# Designing an antibody Fv against a Bacillota regulator

Target, a putative iron-only hydrogenase system regulator from Bacillota (possibly one domain of it): MKNVAIMAIIVENRDSVEKINSILHEYREFIIGRMGLPYNEKNISIISIILDAPKDKIDELSAKIGEIQHVKSNTLY

Starting Fv: VH: QVQLVQSGAEVKKPGSSVKVSCKASGGTSGIGDISWVRQAPGQGLEWMGGIDDLFGIANYAQKFQGRVTITADESTSTAYMELSSLRSEDTAVYYCARENWILNASDFWGQGTLVTVSS VL: DIQMTQSPSSLSASVGDRVTITCRASQSISNYLNWYQQKPGKAPKLLIYAASILQSGVPSRFSGSGSGTDFTLTISSLQPEDFATYYCQQTYGLPFTFGQGTKVEIK

Structure prediction before any mutation:
Amino acid sequence: MKNVAIMAIIVENRDSVEKINSILHEYREFIIGRMGLPYNEKNISIISIILDAPKDKIDELSAKIGEIQHVKSNTLY
Amino acid sequence: QVQLVQSGAEVKKPGSSVKVSCKASGGTSGIGDISWVRQAPGQGLEWMGGIDDLFGIANYAQKFQGRVTITADESTSTAYMELSSLRSEDTAVYYCARENWILNASDFWGQGTLVTVSS
Amino acid sequence: DIQMTQSPSSLSASVGDRVTITCRASQSISNYLNWYQQKPGKAPKLLIYAASILQSGVPSRFSGSGSGTDFTLTISSLQPEDFATYYCQQTYGLPFTFGQGTKVEIK
């Protein structure tokens, strides 16, 4: 059963952007929306991903993103 | 390191079409979003259009609407730009560039493809 | 279309000079403004994105500022390798548009 979820990702080290893109590419079939916003005042990049996927795939993606240094994420189901 | 390698220079007659390829390698993000930008001799940069890797949706500058078609083949990590009804004003170097949706900028560029339209 | 106007069209400066290039948008583009460097016969290279954020590998003598309609690229101490043409680009709205370019020549 697929779920709709919103994943928020805060990138505190912009060197991680390519790694994040690589991981998101693996899950591209489940991504139905995305937005990126560099936020200079805090020296961060803000990413929002809208997912429509089985819960185990959403959790798998969340875990992979969570392994990246200087990256924070949270998912709303 | 992401690299974009474009097809070689072309000489075309007015009224014909040209199709330029742009192959992405060295990354793990697939081809990515690709923009096409041209530069006529001695002139500035002109955005022609681009394609969204995730959704496969192409967008075109109004000036080129109806003459340009931008496509991508994920299996070969290659994007294409086809410009039809060529005229001498279309003589330019054509660049592909990866549009990084997180940065909202073109962070990697192909080497450029010179297209010469001779009367 | 959002029009981007650069000033000046060209300039000459000496090594060590502070160089300032301006870019004005025909409507507010927030901070969706990028700067590119292009040397003769080469593809453009991204210097700055989101008006003020330095791309990885770009020397710290380059900086960007501005928001809304008025933007500035500054080279704090011009070096011989900075001889190039500089372009601003907005990515606020389609079609993405470039300024006409500023050629920087070293005296």
């Amino acid at each position: 059963m697929k779920n709709v979820a919103i994943m928020a990702i805060i990138v505190e080290n912009r060197d991680s952007v390519e790694k994040i893109n690589s991981i998101l590419h693996e899950y591209r079939e489940f991504i139905i929306g995305r937005m990126g916003l560099p936020y200079n005042e805090k020296n961060i990049s803000i990413i929002s991903i809208i997912l429509d996927a089985p819960k185990d795939k959403i959790d798998e993606l969340s875990a992979k993103i969570g392994e990246i240094q200087h990256v924070k994420s949270n998912t709303l189901y | 390191q992401v690299q974009l390698v474009q097809s070689g220079a072309e000489v075309k007659k007015p009224g014909s079409s040209v199709k330029v390829s742009c192959k992405a390698s060295g990354g793990t993000s697939g081809i990515g979003d690709i923009s096409w930008v041209r530069q006529a001799p001695g002139q500035g940069l002109e955005w022609m259009g681009g394609i969204d890797d995730l959704f496969g949706i192409a967008n075109y500058a109004q000036k080129f609407q109806g003459r340009v078609t931008i496509t991508a083949d994920e299996s070969t990590s290659t994007a294409y730009m086809e410009l039809s009804s060529l005229r001498s004003e279309d003589t330019a170097v054509y660049y592909c560039a990866r549009e990084n949706w997180i940065l909202n900028a073109s962070d990697f560029w192909g080497q450029g493809t010179l297209v010469t339209v001779s009367s | 279309d959002i029009q981007m106007t650069q000033s000046p069209s060209s300039l000459s400066a000496s090594v060590g000079d502070r160089v300032t290039i301006t870019c004005r948008a025909s409507q507010s583009i927030s901070n969706y403004l990028n700067w590119y460097q292009q040397k003769p016969g080469k593809a453009p290279k991204l210097l700055i994105y989101a008006a003020s954020i330095l791309q990885s590998g770009v020397p710290s003598r380059f900086s960007g500022s501005g928001s809304g309609t008025d933007f500035t690229l500054t080279i704090s101490s011009l070096q011989p390798e900075d001889f190039a043409t500089y372009y601003c680009q907005q990515t606020y709205g389609l079609p993405f548009t470039f300024g006409q370019g500023t050629k920087v020549e070293i005296k």

The site spans a helical stretch of the target, from Arg14 to Arg28, and neighbouring strands that carry Arg34, Gly36, Pro38, Ile47 and Ile49. It mixes hydrophobic surface with charged side chains and accessible backbone.

All structures and outcomes here are computational predictions, and none comes from an assay. Numbering is sequential along each chain. Binder residues are marked VH or VL, and each round modifies the incumbent, the best design so far.

## Round 1

Problem: How does VH Asp52Glu/VH Asn104Gln/VL Ser52Thr look for binding?

Solution: Unremarkable, with predicted binding about the same. VH Gln104 and VL Thr52 keep their predecessors' hydrogen bonds, to the target's Gly36 backbone and Asn40 respectively. VH Glu52 loses the salt bridge to target Arg34, which new contacts from VL Asn31 and VL Tyr32 may offset. The starting design remains the incumbent.

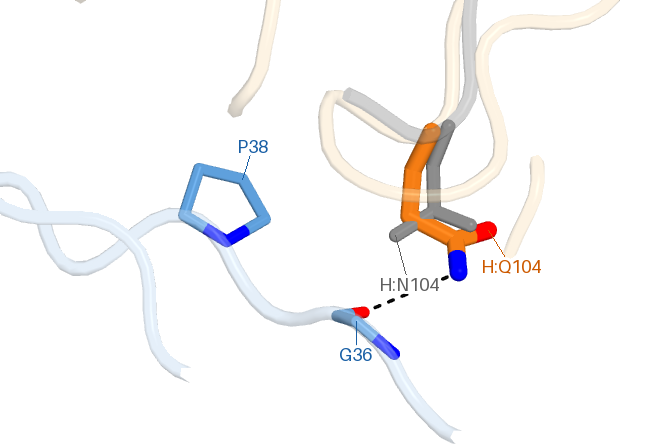
VH Asn104Gln near target Gly36 and Pro38, with the old side chain gray, the new one orange and target residues blue. Dashes in these pictures mark polar contacts in a single prediction; only those that persist from model to model count as bonds in the text.

## Round 2

Problem: Does VH Ser29Tyr/VH Ile102Arg/VL Ile53Thr leave binding unchanged?

Solution: No, predicted binding drops sharply, and the set is dropped. In the incumbent, VH Ile102 rests against target Val17 and Ile47, and VL Ile53 against Arg14 and Asn40, while VH Ser29 is peripheral. A charged arginine probably suits the hydrophobic patch badly, but the variant has no reliable pose and no substitution can be singled out.

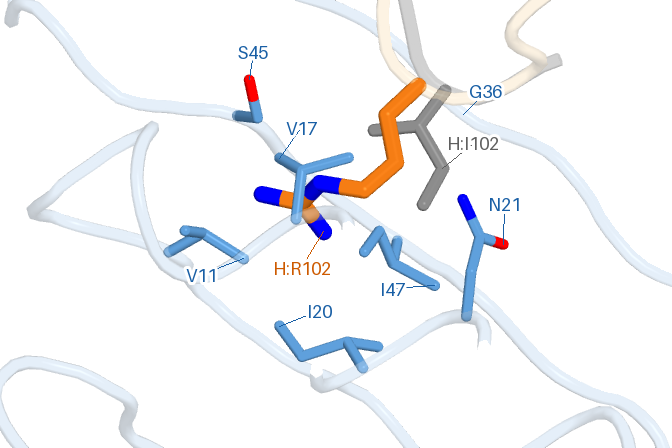
VH Ile102Arg, overlaid on the earlier pose, near target Val17, Ile20 and Ile47.

## Round 3

Problem: Is VL Ile53Tyr harmful or helpful to the complex?

Solution: Harmful, by prediction, so isoleucine stays. It lies against target Arg14 and Asn40 at the edge of the site. The longer, rigid tyrosine may not fit there, though its placement is too uncertain to show this.

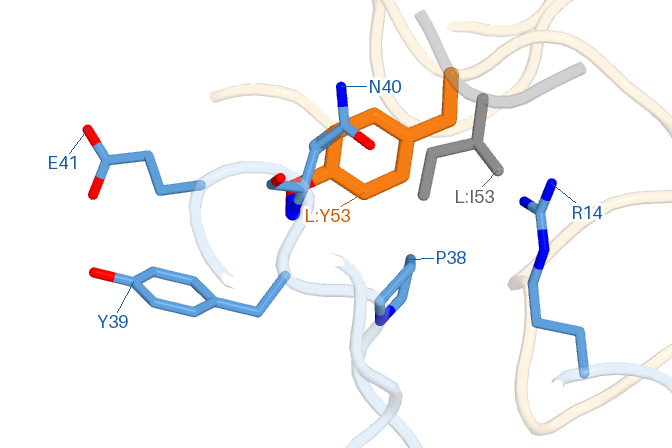
VL Ile53Tyr beside target Arg14, Pro38 and Asn40.

## Round 4

Problem: Is VH Gly30His worth making?

Solution: Not for binding; little change is expected. Glycine only grazes target His25, whereas histidine packs against it, and VH Asp53 gains a hydrogen bond to the same residue. The contacts do not explain why this brings no gain. The incumbent stands.

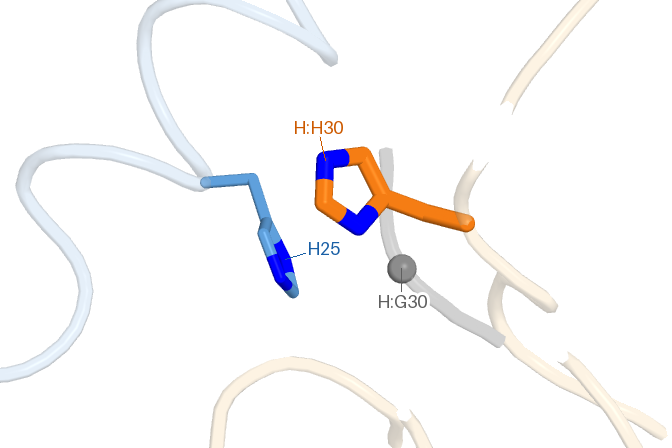
VH Gly30His next to target His25.

## Round 5

Problem: How would you characterise the impact of VH Asp33Trp/Asn100Asp/Trp101Phe on the bound state?

Solution: The modelled bound state is destabilised, and the set is discarded. Tryptophan cannot reproduce the salt bridge from VH Asp33 to target Arg34. Phenylalanine lacks the ring NH with which VH Trp101 can hydrogen-bond to Asn21, and VH Asp100 would put negative charge near target Glu18. Any of these could contribute, and no dependable pose separates them.

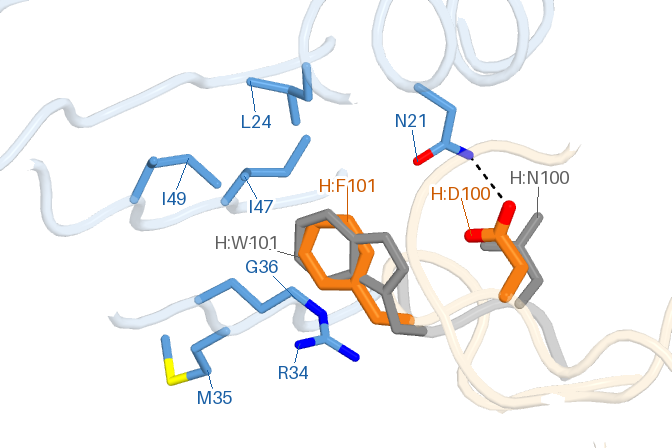
VH Trp101Phe and Asn100Asp, with target Asn21, Leu24, Arg34 and Ile47.

## Round 6

Problem: How does VH Thr28Pro/VH Asn100Thr/VL Tyr49Leu look for binding?

Solution: Poor; predicted binding deteriorates greatly, so nothing is kept. VH Thr28 originally touches target Ser22, VL Tyr49 lies against Pro38, and VH Asn100 makes only glancing contact. Aromatic rings pack well on proline, so losing the tyrosine may matter, as may stiffening CDR-H1. The variant cannot be placed reliably, leaving the cause open.

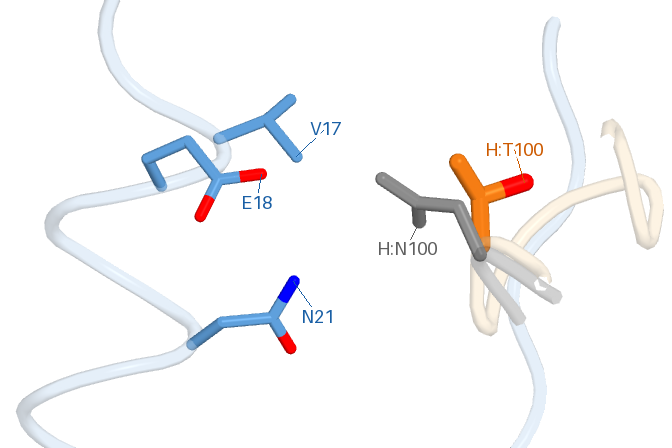
VH Asn100Thr, superimposed on the earlier pose, near target Val17, Glu18 and Asn21.

## Round 7

Problem: Does VH Trp101Leu leave binding unchanged?

Solution: No, computed binding falls steeply, and tryptophan stays. This CDR-H3 residue hydrogen-bonds to target Asn21 and packs against Leu24, Arg34, Met35, Gly36, Ile47 and Ile49, between helix and strands. Leucine yields no trustworthy pose. It is hydrophobic, but presumably too small for the space, and its side chain cannot donate a hydrogen bond.

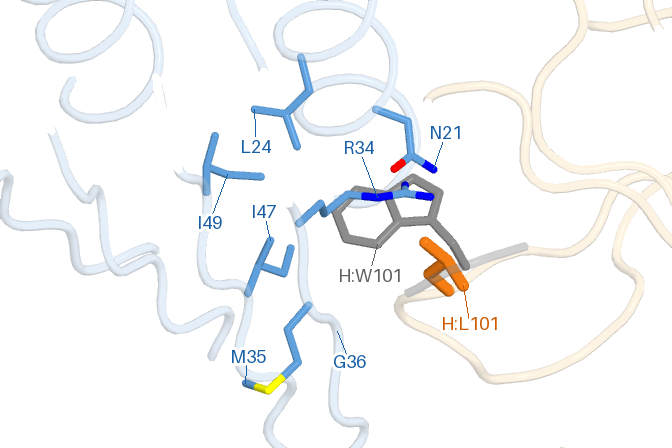
VH Trp101Leu among target Asn21, Leu24, Met35, Ile47 and Ile49.

## Round 8

Problem: Is VL Phe96Leu harmful or helpful to the complex?

Solution: Neither; it is predicted to be roughly neutral and is not adopted. Neither side chain makes lasting contact with the target from this CDR-L3 position, which probably explains the tolerance. VL Tyr32 picks up packing against target Leu37, without evident benefit.

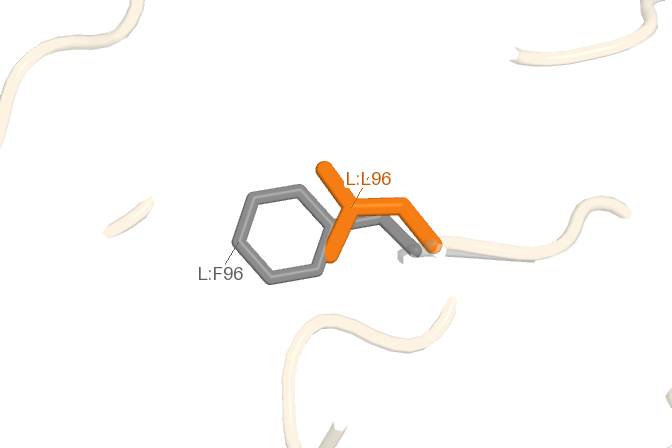
VL Phe96Leu, with no target residue close enough to draw.

## Round 9

Problem: Is VH Trp101Asp worth making?

Solution: Probably not; binding is predicted to fall heavily, and the incumbent holds. No credible pose emerges. Aspartate gives up the indole's broad packing and would bring a charge toward target Leu24, Ile47 and Ile49. Since uncharged leucine also fares badly, loss of the large ring is the likelier shared cause.

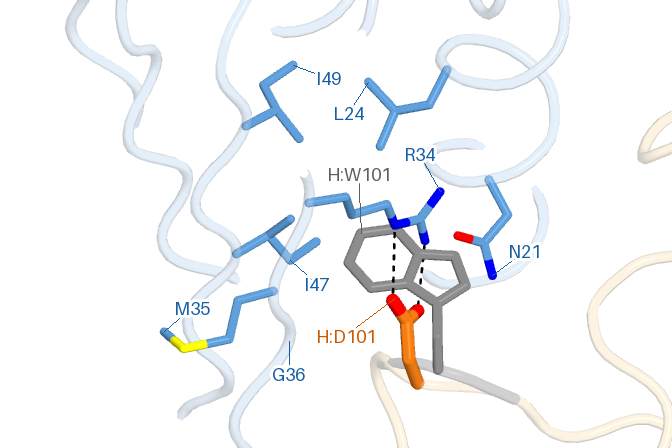
VH Trp101Asp facing target Leu24, Arg34, Ile47 and Ile49.

## Round 10

Problem: How would you characterise the impact of VH Ile102His on the bound state?

Solution: The computed bound state is strongly destabilised, so isoleucine is retained. Its branched hydrocarbon matches target Val17 and Ile47, and a flat, polar imidazole probably does not. The variant's pose is unresolved, but the result suggests that arginine here could have contributed to the loss in round 2.

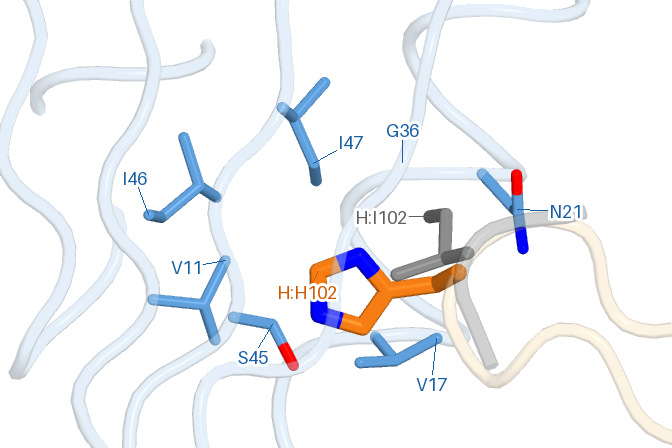
VH Ile102His, laid over the earlier pose, near target Val17, Asn21 and Ile47.

## Round 11

Problem: How does VH Phe55His look for binding?

Solution: Promising: predicted binding improves greatly, and this becomes the incumbent. In CDR-H2, phenylalanine packs against target Ile32, whereas histidine hydrogen-bonds to the backbone of target Ile31. A polar ring seems to suit this accessible backbone better. The gain comes even though VH Asp52 loses its salt bridge to Arg34.

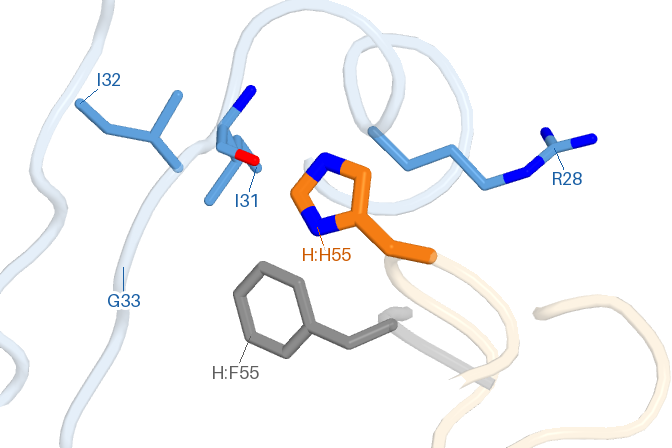
VH Phe55His beside target Arg28, Ile31, Ile32 and Gly33.

## Round 12

Problem: Does VH Thr28Ser/Ile31Phe/Asp52Glu leave binding unchanged?

Solution: Yes, essentially unchanged in the prediction, so the set is not carried forward. VH Ser28 keeps the hydroxyl, and the hydrogen bonds to target Ser22, that threonine has in the incumbent. VH position 31 makes no persistent contact with either side chain, and VH Glu52 gives up only a faint touch on target Arg34.

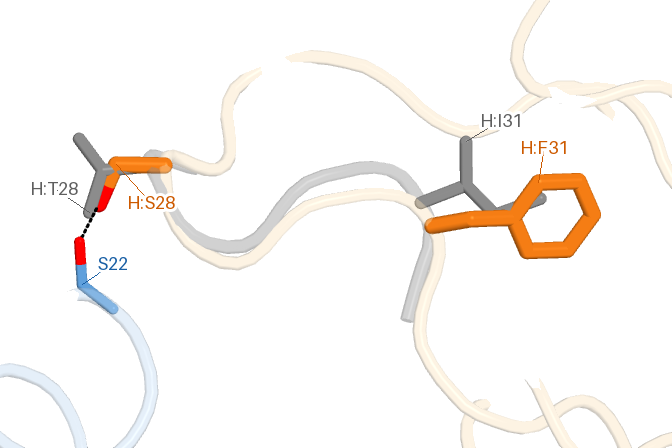
VH Thr28Ser and Ile31Phe, shown with target Ser22.

## Round 13

Problem: Is VH Asn100Thr/VH Ile102Met/VL Asn31His harmful or helpful to the complex?

Solution: Very harmful, by prediction, and the incumbent is kept. There, VH Ile102 packs against target Val17, Asn21 and Ile47, and VL Asn31 hydrogen-bonds to the Pro38 backbone. Methionine is nonpolar but unbranched, so shape may matter. However, VH Asn100Thr also features in the loss in round 6, and without a reliable pose the blame cannot be assigned.

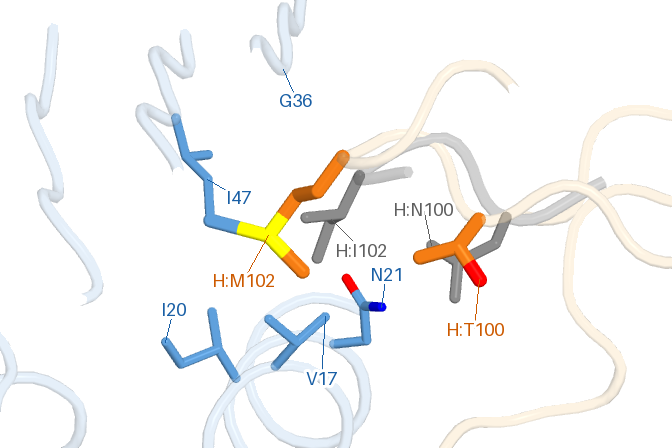
VH Ile102Met and Asn100Thr near target Val17, Asn21 and Ile47.

## Round 14

Problem: Is VH Asp52Glu worth making by itself?

Solution: Not for binding; no real change is expected, and aspartate stays. It only brushes target Arg34 in the incumbent, and glutamate makes no sustained contact. As in rounds 1 and 12, the longer acid forms no salt bridge.

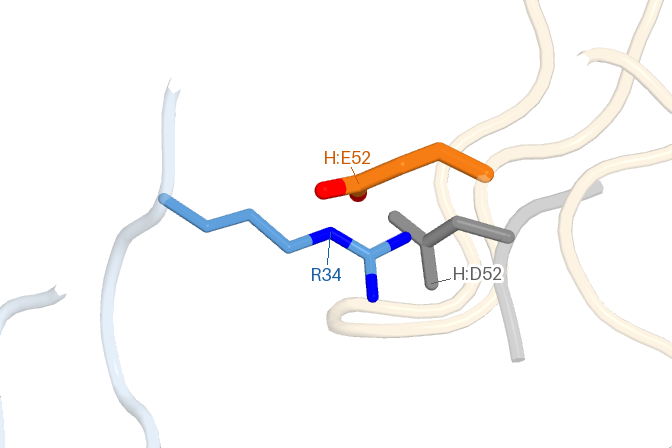
VH Asp52Glu with target Arg34.

## Round 15

Problem: How would you characterise the impact of VH Ile31Phe/Gly32Leu/Gly56Asp on the bound state?

Solution: The modelled bound state is greatly stabilised, giving a new incumbent. None of the original residues holds a steady contact. VH Phe31 now packs against target Asn21, Leu24, His25, Arg28 and Ile31, and its backbone hydrogen-bonds to Asn21. VH Leu32 stays off the target, and VH Asp56 just grazes Arg28.

Nearby, VH Asp52 regains its salt bridge to Arg34, VH Asp53 forms one with Arg28, and VH Ser29 replaces VH Thr28 in bonding to Ser22. VH Ile102 loses its contact with Asn21. The same phenylalanine makes no steady contact in round 12, so replacing the flexible glycines may reshape the loops and bring the ring into place. The credit belongs to the combination.

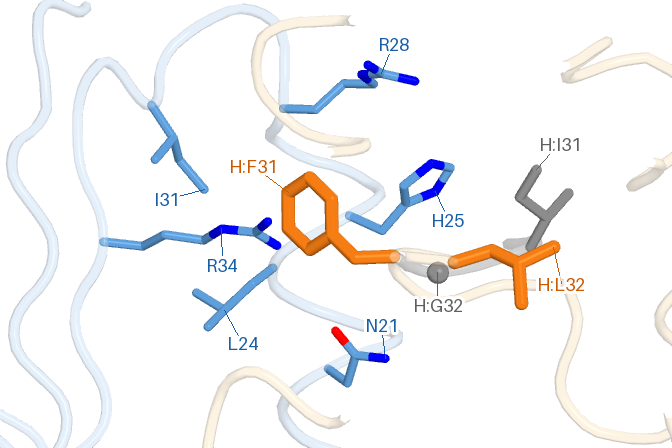
VH Ile31Phe and Gly32Leu, with the old binder overlaid on the new pose, near target Asn21, Leu24, His25 and Arg28.

## Round 16

Problem: How does VH Arg98Tyr look for binding?

Solution: Poor; predicted binding deteriorates, and arginine stays. Tyrosine trades the salt bridge to target Glu18 for a hydrogen bond to Asn21. VH Trp101 gains packing against Asn21, but VH Phe31 loses its contacts with target Asn21 and Ile31. Arginine may also help by offsetting the repulsion between VH Asp107 and target Glu18.

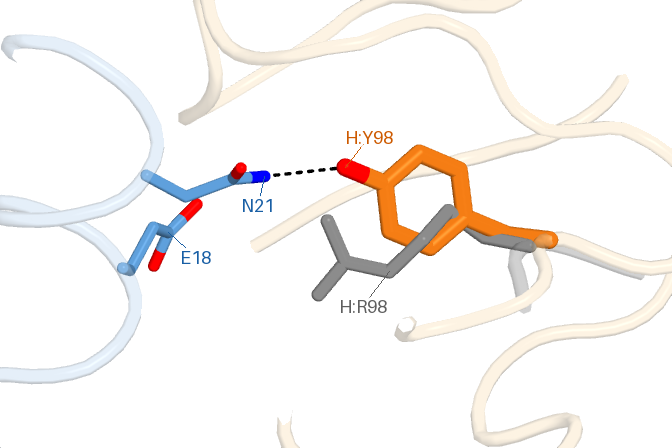
VH Arg98Tyr near target Glu18 and Asn21.

## What this target wants

The best design comes from round 15 and carries VH Ile31Phe/Gly32Leu/Phe55His/Gly56Asp. It is predicted to bind far better than the start, with a confidently modelled interface.

Final Fv: VH: QVQLVQSGAEVKKPGSSVKVSCKASGGTSGFLDISWVRQAPGQGLEWMGGIDDLHDIANYAQKFQGRVTITADESTSTAYMELSSLRSEDTAVYYCARENWILNASDFWGQGTLVTVSS VL: DIQMTQSPSSLSASVGDRVTITCRASQSISNYLNWYQQKPGKAPKLLIYAASILQSGVPSRFSGSGSGTDFTLTISSLQPEDFATYYCQQTYGLPFTFGQGTKVEIK

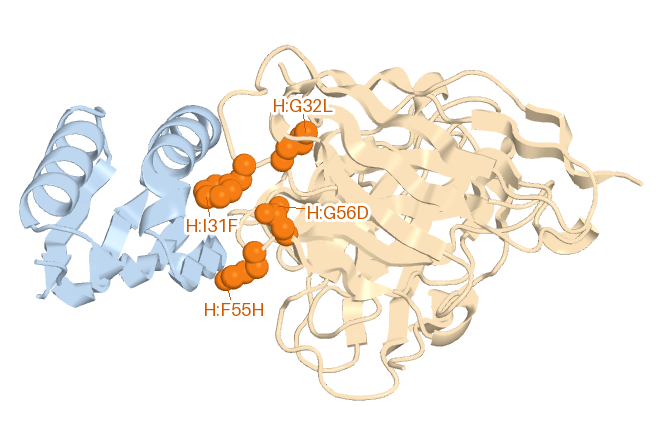
The final complex, with the target pale blue, the binder pale orange and side chains that differ from the start as orange spheres.

The predictions favor a hydrophobic centre: tryptophan at VH 101 between the target's helix and strands, and isoleucine at VH 102 against Val17 and Ile47. Phenylalanine at VH 31 extends the packing along the helix when accompanied by VH Leu32 and VH Asp56.

Around that centre, they favor matched polar groups. VH His55 bonds to the target backbone, at Ile32 in the final model, and VH Asn104 to the backbone at Gly36. VH Arg98 pairs with target Glu18, VH Asp33 and Asp52 with Arg34, and VH Asp53 and Glu74 with Arg28, though not all these pairs are tested individually. VL Tyr49 and Ile53 cover target Pro38.

The changes to avoid, on these predictions, are shrinking VH Trp101, making VH Ile102 polar, and putting tyrosine in place of VH Arg98 or VL Ile53. Conservative swaps and an added peripheral contact offer little by themselves.